The target was an LXG domain-containing protein from Bacillales, possibly just one domain of it. Its site was a helical surface mixing hydrophobic side chains with polar and charged ones.

Target sequence: MEQQIHIMKRTLELSDTMGEALNHIKTQINEGHIENTIQLANDTMTAFVSIIQSMKAFLEELPANQIEIYTDTLVRSFDALITAYEQQQTGKILEILQFNVLPAYKNWRMELRKQLGPYIIS

Starting nanobody (VHH): QVQLVESGGGMVQPGGSLRLSCAASGFFFLLFYMSWVRRAPGKGPEWVSYIGNLGDDTDYADSVKGRFTISRDNAKNTLYLQMNSLKPEDTALYYCARHRYIFSPGGLDIWGQGTQVTVSS

Predicted structure:
Amino acid sequence: MEQQIHIMKRTLELSDTMGEALNHIKTQINEGHIENTIQLANDTMTAFVSIIQSMKAFLEELPANQIEIYTDTLVRSFDALITAYEQQQTGKILEILQFNVLPAYKNWRMELRKQLGPYIIS
Amino acid sequence: QVQLVESGGGMVQPGGSLRLSCAASGFFFLLFYMSWVRRAPGKGPEWVSYIGNLGDDTDYADSVKGRFTISRDNAKNTLYLQMNSLKPEDTALYYCARHRYIFSPGGLDIWGQGTQVTVSS
Repeated sequence: MEQQIHIMKRTLELSDTMGEALNHIKTQINEGHIENTIQLANDTMTAFVSIIQSMKAFLEELPANQIEIYTDTLVRSFDALITAYEQQQTGKILEILQFNVLPAYKNWRMELRKQLGPYIIS
Repeated sequence: QVQLVESGGGMVQPGGSLRLSCAASGFFFLLFYMSWVRRAPGKGPEWVSYIGNLGDDTDYADSVKGRFTISRDNAKNTLYLQMNSLKPEDTALYYCARHRYIFSPGGLDIWGQGTQVTVSS
């Protein structure tokens, strides 16, 4: 359990970093700098993959929760975002980010905090 | 400019080994399941193997189990196929292909040009 608490802390920290990166991507696109967002998107996806891999260490030991449902929703929203990037559709990227990705991220992060917070904080 | 480029094919005697590589560019390689598919002369495509985005979910066609090993290096955006104990029946054009959706096996949407493997005496 104590090893898992360290992994839970890292998971929450990476999830916060993801939110910061997603908001920065949105700002950069609104300012006409979509070319600057590719590395931020890559970093966001790398963090997300790291979190999914890290959750294998503790997820089965948590009581019933909605982490996997919200993870699936976020995965689908990222899939749409990636498709829009590959098609170079700037307006579509912003639409998906604002109306699909960010809401799915918010729900996912709230569930992570709800489930992991008690183990990390008194 | 999503692209997959295979290499490492060639001629080899029965019982020999080859290692195929597939260089990926223009997409987030880390997120996708990948496959090897082959096409023997005069035949349609035959699926060979797939590997999950993290490298831990693998499967093989019965005809290559125990002889072929799929792997990936996500830091180098490269997919591999180690082929051991090669048989004349393994002669084919070998394709690297990307699965359509992230984190999930599915239909194949991006293909390389293929690399020729020829197994003969």

All structures were computed, and every effect on binding was judged from those models, with nothing measured. Numbering runs sequentially along each chain and follows no antibody scheme.

At the start, the binder's CDR1 loop laid Phe28, Leu30 and Leu31 across target Ala41, Asn42, Met45, Val49 and Ile82. In CDR3, Tyr101, Ile102 and Phe103 covered an adjoining patch around target Val75 and Asp79. Salt bridges joined binder Arg98 to target Glu86 and binder Asp56 to target Lys56. Each step edited the template, meaning the best binder so far.

## Step 1: Phe32 to Tyr

Scored Phe32 to Tyr. Predicted verdict: a large loss. In CDR1, Phe32 had only grazed target Ile82 and Glu86. The tyrosine lay against target Val75 and Asp79 and hydrogen-bonded to Arg76 and Asp79, but with the binder docked differently. The new bonds therefore belonged to another, apparently poorer, arrangement.

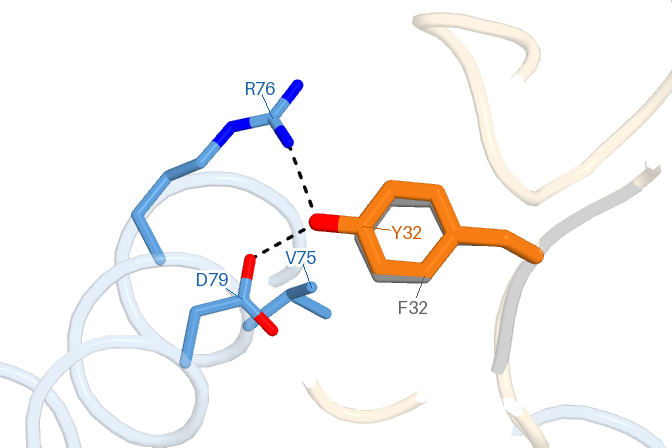
Phe32 to Tyr near target Val75, Arg76 and Asp79, with the old binder laid onto the new pose (old side chain gray, new one orange, target residues blue). The close-ups each come from a single predicted structure, whose polar contacts are dashed; the text follows the consensus of the predictions, so the two can differ.

## Step 2: Phe28 to Pro, Ile102 to Gly

After Phe28 to Pro and Ile102 to Gly, the predicted affinity was far lower. Phe28 had rested on target Ala41, Asn42 and Ile82, and Ile102 on target Val75, Phe78, Asp79 and Ile82. The variant could not be placed reliably. Stripping hydrophobic bulk from both loops was a likely cause, though the two effects could not be separated.

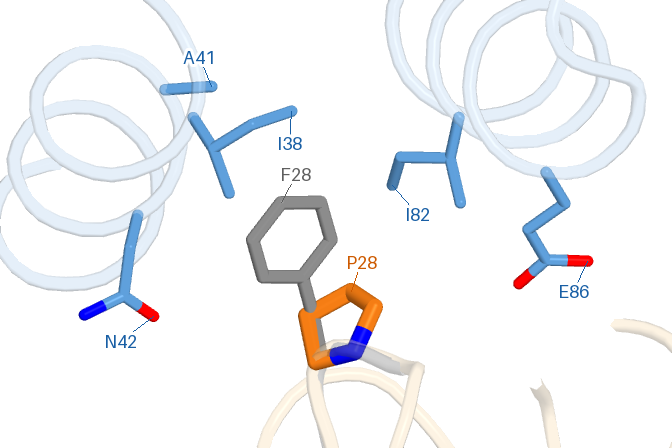
Phe28 to Pro near target Ala41, Asn42 and Ile82, with the variant laid onto the template's pose.

## Step 3: Arg98 to Asn

Entry Arg98 to Asn — predicted effect: strongly unfavorable for binding. This CDR3 arginine had formed the salt bridge with target Glu86. The shorter, neutral asparagine kept no consistent contact and the binder's pose changed, suggesting that the charge pair helped to orient it.

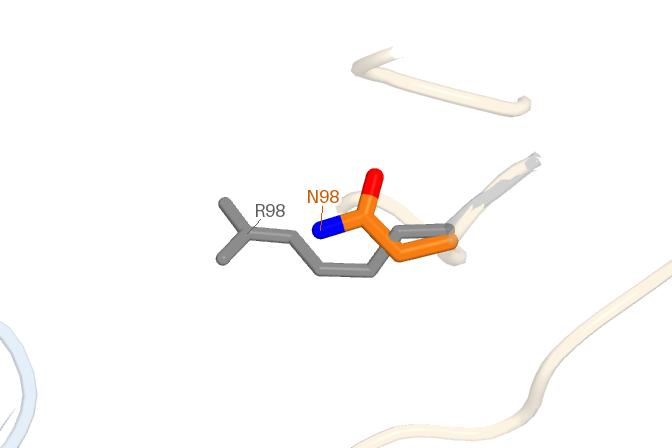
Arg98 to Asn, with the old binder laid onto the new pose and no target residue near enough to draw.

## Step 4: Leu31 to Trp

The modelled interaction between the target and the Leu31 to Trp variant suffered. Tryptophan touched target Met45 and Ile82, as leucine had, and binder Phe32 gained contact with target Ile82. The contacts did not explain the loss, although the large indole may have fitted this spot less comfortably.

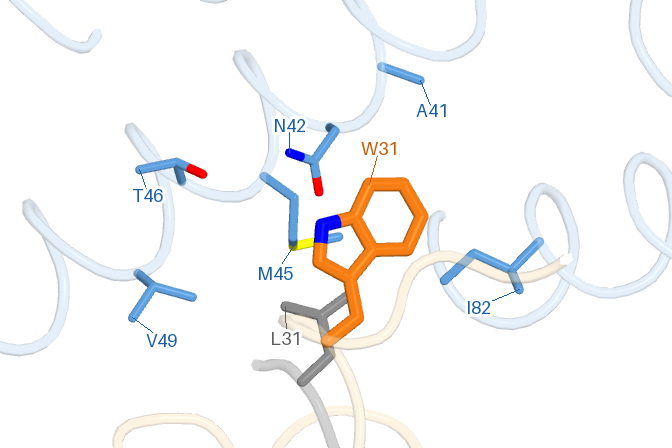
Leu31 to Trp among target Asn42, Met45, Val49 and Ile82.

## Step 5: Leu31 to Ile, Arg98 to Lys

Leu31 to Ile with Arg98 to Lys was predicted to leave the binder far less able to bind. No dependable pose remained to show the former contacts, Leu31 with target Met45 and Ile82, and Arg98 with target Glu86. These edits preserved hydrophobicity and charge, so shape or reach probably mattered at one position or both.

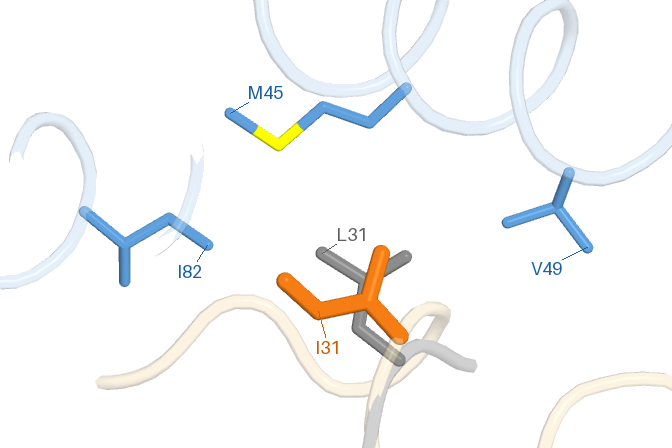
Leu31 to Ile beside target Met45, Val49 and Ile82.

## Step 6: Tyr101 to Gly, Ser104 to Gly

Scored Tyr101 to Gly with Ser104 to Gly. Predicted verdict: a large loss. Tyr101 had leaned on target Asp79, while Ser104 had no regular partner. The variant's placement was uncertain. Two glycines may have loosened CDR3 on either side of its hydrophobic pair, besides removing the tyrosine contact.

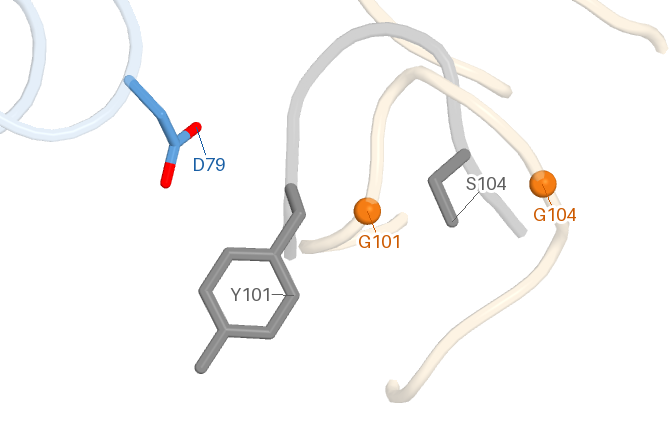
Tyr101 to Gly and Ser104 to Gly with target Asp79, the variant laid onto the template's pose.

## Step 7: Phe28 to Leu, Arg98 to Asn

After Phe28 to Leu and Arg98 to Asn, the computed affinity was much lower. The edits removed the ring lying on target Ala41, Asn42 and Ile82 and the charge paired with target Glu86, and no convincing pose emerged. Arg98 to Asn had been very costly alone, so this step said little about the leucine.

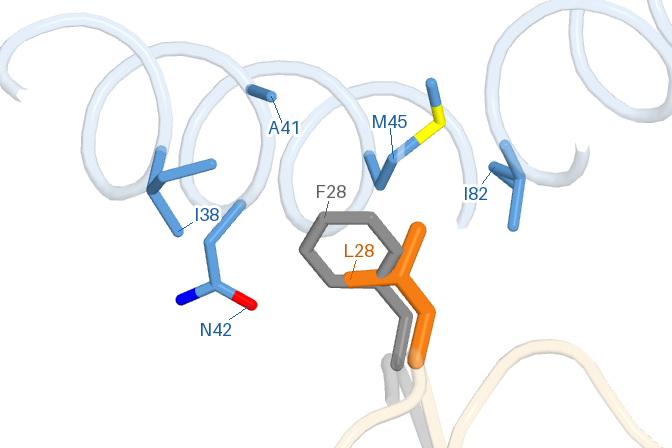
Phe28 to Leu near target Ala41, Asn42 and Ile82, with the variant laid onto the template's pose.

## Step 8: Phe103 to Glu

Entry Phe103 to Glu — predicted effect: strongly unfavorable for binding. The CDR3 phenylalanine had covered target Phe48, Val49 and Val75, and the variant found no trustworthy pose. A carboxylate on that nonpolar patch would probably have shed water without gaining a compensating partner.

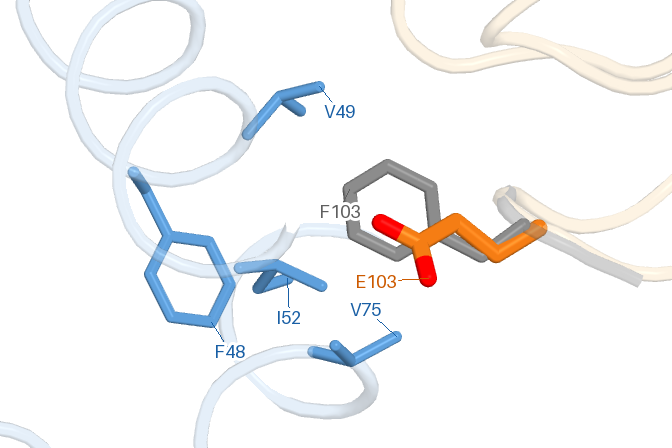
Phe103 to Glu facing target Phe48, Val49, Ile52 and Val75.

## Step 9: Leu31 to Tyr, Ile102 to Val

With Leu31 to Tyr and Ile102 to Val, the modelled interaction suffered badly. Tyrosine added bulk where leucine had met target Met45 and Ile82, while valine shortened the side chain on target Val75, Phe78, Asp79 and Ile82. Either could have spoiled the fit, but the pose was too uncertain to tell. The starting design remained the template.

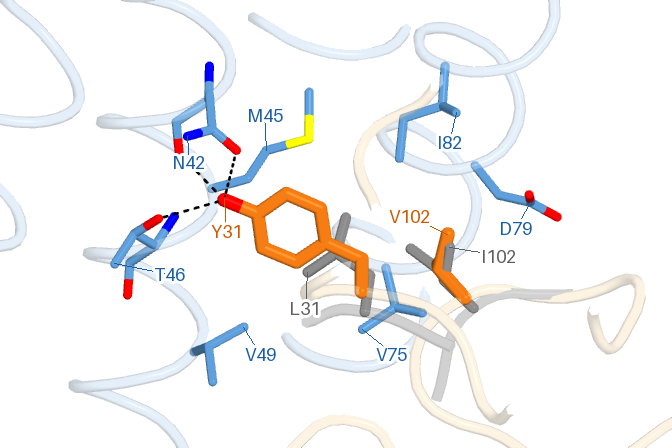
Leu31 to Tyr and Ile102 to Val near target Met45, Val75, Asp79 and Ile82.

## Step 10: Phe103 to Leu

Phe103 to Leu was predicted to leave the binder better able to bind the target. Of the ring's target partners, Phe48, Val49 and Val75, leucine kept only Val75, so the contacts alone did not explain the gain. Unlike glutamate, leucine kept the position nonpolar, and its smaller size may have let the loop settle more easily. This variant became the template.

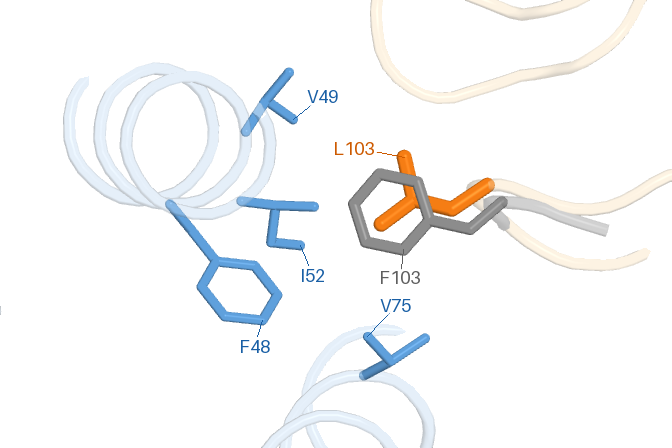
Phe103 to Leu facing target Phe48, Val49, Ile52 and Val75.

## Step 11: Phe27 to Arg, Tyr101 to Arg

Scored Phe27 to Arg with Tyr101 to Arg. Predicted verdict: a gain. In CDR1, Phe27 had merely brushed target Glu86, whereas Arg27 lay along target Ile38 and hydrogen-bonded to Gln39. Arg101 touched target Asp79 more lightly than tyrosine had, and binder Phe28 gained contact with target Tyr85 and Glu86. Added positive charge may have suited the site's acidic residues, but neither edit was tested alone. Both entered the template.

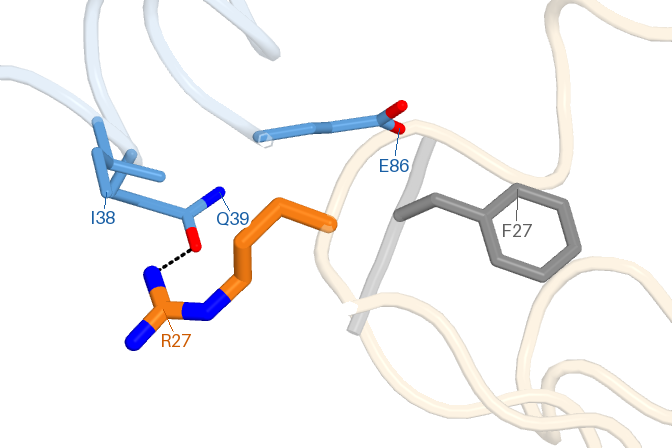
Phe27 to Arg with target Ile38, Gln39 and Glu86.

## Step 12: Phe28 to Leu, Leu30 to Val

After Phe28 to Leu and Leu30 to Val, the expected affinity was far lower. In the template, Phe28 now spanned target Ile38, Asn42, Met45, Ile82, Tyr85 and Glu86, and Leu30 rested on target Thr46. The variant had no reliable placement. Leucine plausibly failed to fill the ring's space, though the valine could also have contributed.

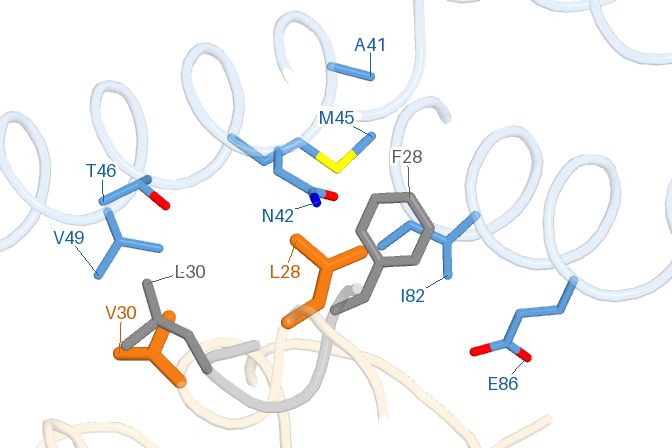
Phe28 to Leu and Leu30 to Val near target Asn42, Met45, Thr46 and Ile82.

## Step 13: Phe28 to Pro, Leu30 to Glu

Entry Phe28 to Pro with Leu30 to Glu — predicted effect: strongly unfavorable for binding. Proline retained only target Asn42, while Glu30 hydrogen-bonded to target Thr46. Binder Arg27 left target Ile38 and Gln39 for a hydrogen bond to Asn42 and a salt bridge with Glu86. Binder Leu31 lost target Ile82, and binder Asp109 came near the similarly charged target Glu86. The new polar bonds apparently could not repay the lost packing.

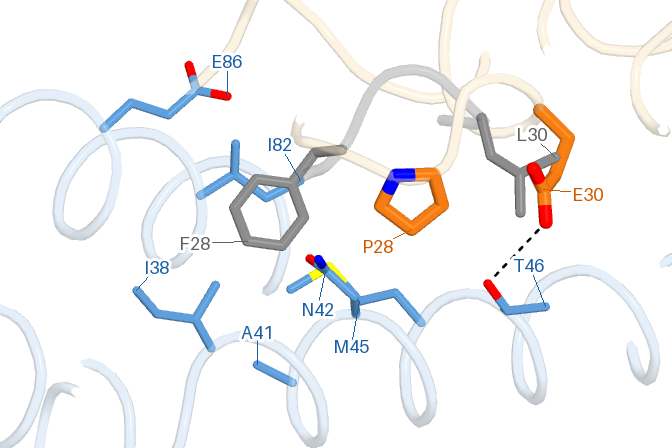
Phe28 to Pro and Leu30 to Glu near target Ile38, Asn42, Thr46 and Glu86.

## Step 14: Asp56 to Tyr

The modelled interaction between the target and the Asp56 to Tyr variant was essentially unaffected. By now this CDR2 aspartate only skimmed target Gln53 and Lys56, and tyrosine scarcely reached Gln53. The position seemed too peripheral to matter much, and the template kept aspartate.

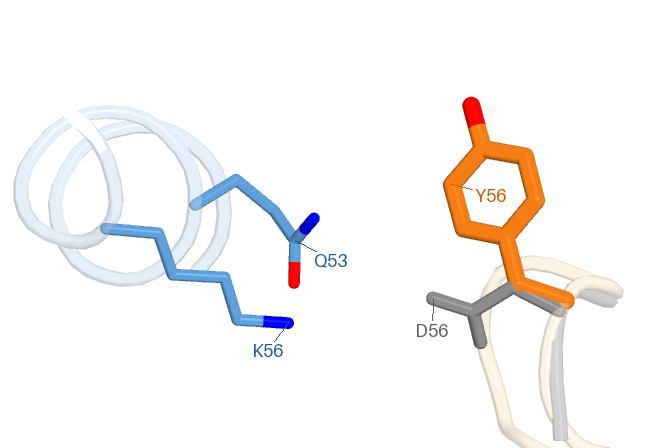
Asp56 to Tyr beside target Gln53 and Lys56.

## Step 15: Arg98 to Lys

Arg98 to Lys was predicted to leave the binder much less able to bind. Lysine did not sustain the salt bridge with target Glu86, and binder Val2 and Phe28 also lost their hold on that residue. Positive charge alone thus seemed insufficient. Arginine's longer reach and flat guanidinium group, which asparagine also lacked, probably made the difference.

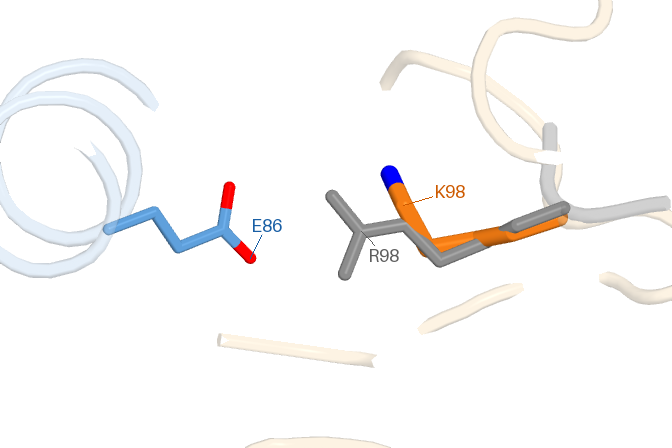
Arg98 to Lys with target Glu86.

## Step 16: Leu30 to Asn

Scored Leu30 to Asn. Predicted verdict: a gain. Where leucine had simply touched target Thr46, asparagine hydrogen-bonded to both Thr46 and Asn42. Binder Arg27 also gained a backbone hydrogen bond with target Asn42. Matching a small amide to this polar patch seemed to outweigh two lost packing contacts, binder Leu31 with target Ile82 and binder Ile102 with target Asp79. The edit was kept.

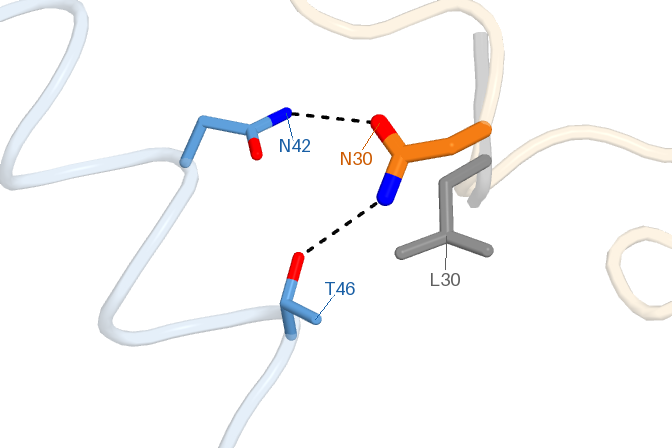
Leu30 to Asn with target Asn42 and Thr46.

## The resulting design

The best design carried Phe27 to Arg, Leu30 to Asn, Tyr101 to Arg and Phe103 to Leu. It was predicted to bind far better than the start, with a confidently modelled interface.

Final sequence: QVQLVESGGGMVQPGGSLRLSCAASGRFFNLFYMSWVRRAPGKGPEWVSYIGNLGDDTDYADSVKGRFTISRDNAKNTLYLQMNSLKPEDTALYYCARHRRILSPGGLDIWGQGTQVTVSS

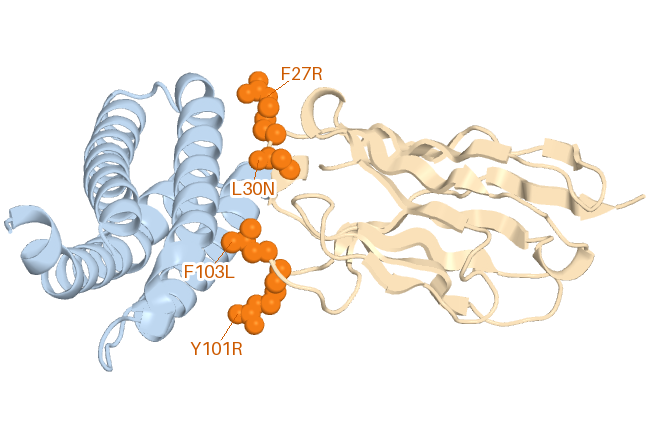
The whole final complex, with the target pale blue, the binder pale orange and the side chains that differ from the start as orange spheres.

The predictions favored a hydrophobic center with well-placed polar partners around it. Binder Phe28 supplied an aromatic ring among target Ile38, Met45, Ile82 and Tyr85. Binder Ile102 covered target Val75, Phe78 and Ile82 and made a backbone hydrogen bond with Asp79. Both looked important, though neither was edited alone. Leucine was preferred at binder position 31, on target Met45, and at binder position 103, which ended up against target Val49.

Among the polar positions, the models favored binder Arg98 opposite target Glu86, and a small amide at binder position 30 for target Asn42 and Thr46. Binder Arg27 and Arg101 were supported only as a pair, and the latter ended near the like charge of target Arg76 as well as Asp79.

On the binder, the predictions argued against a negative charge at 103, tryptophan at 31, tyrosine at 32, paired glycines in CDR3, and even the conservative lysine at 98. New hydrogen bonds accompanied predicted gains only where Phe28 kept its broad packing and Arg98 its salt bridge.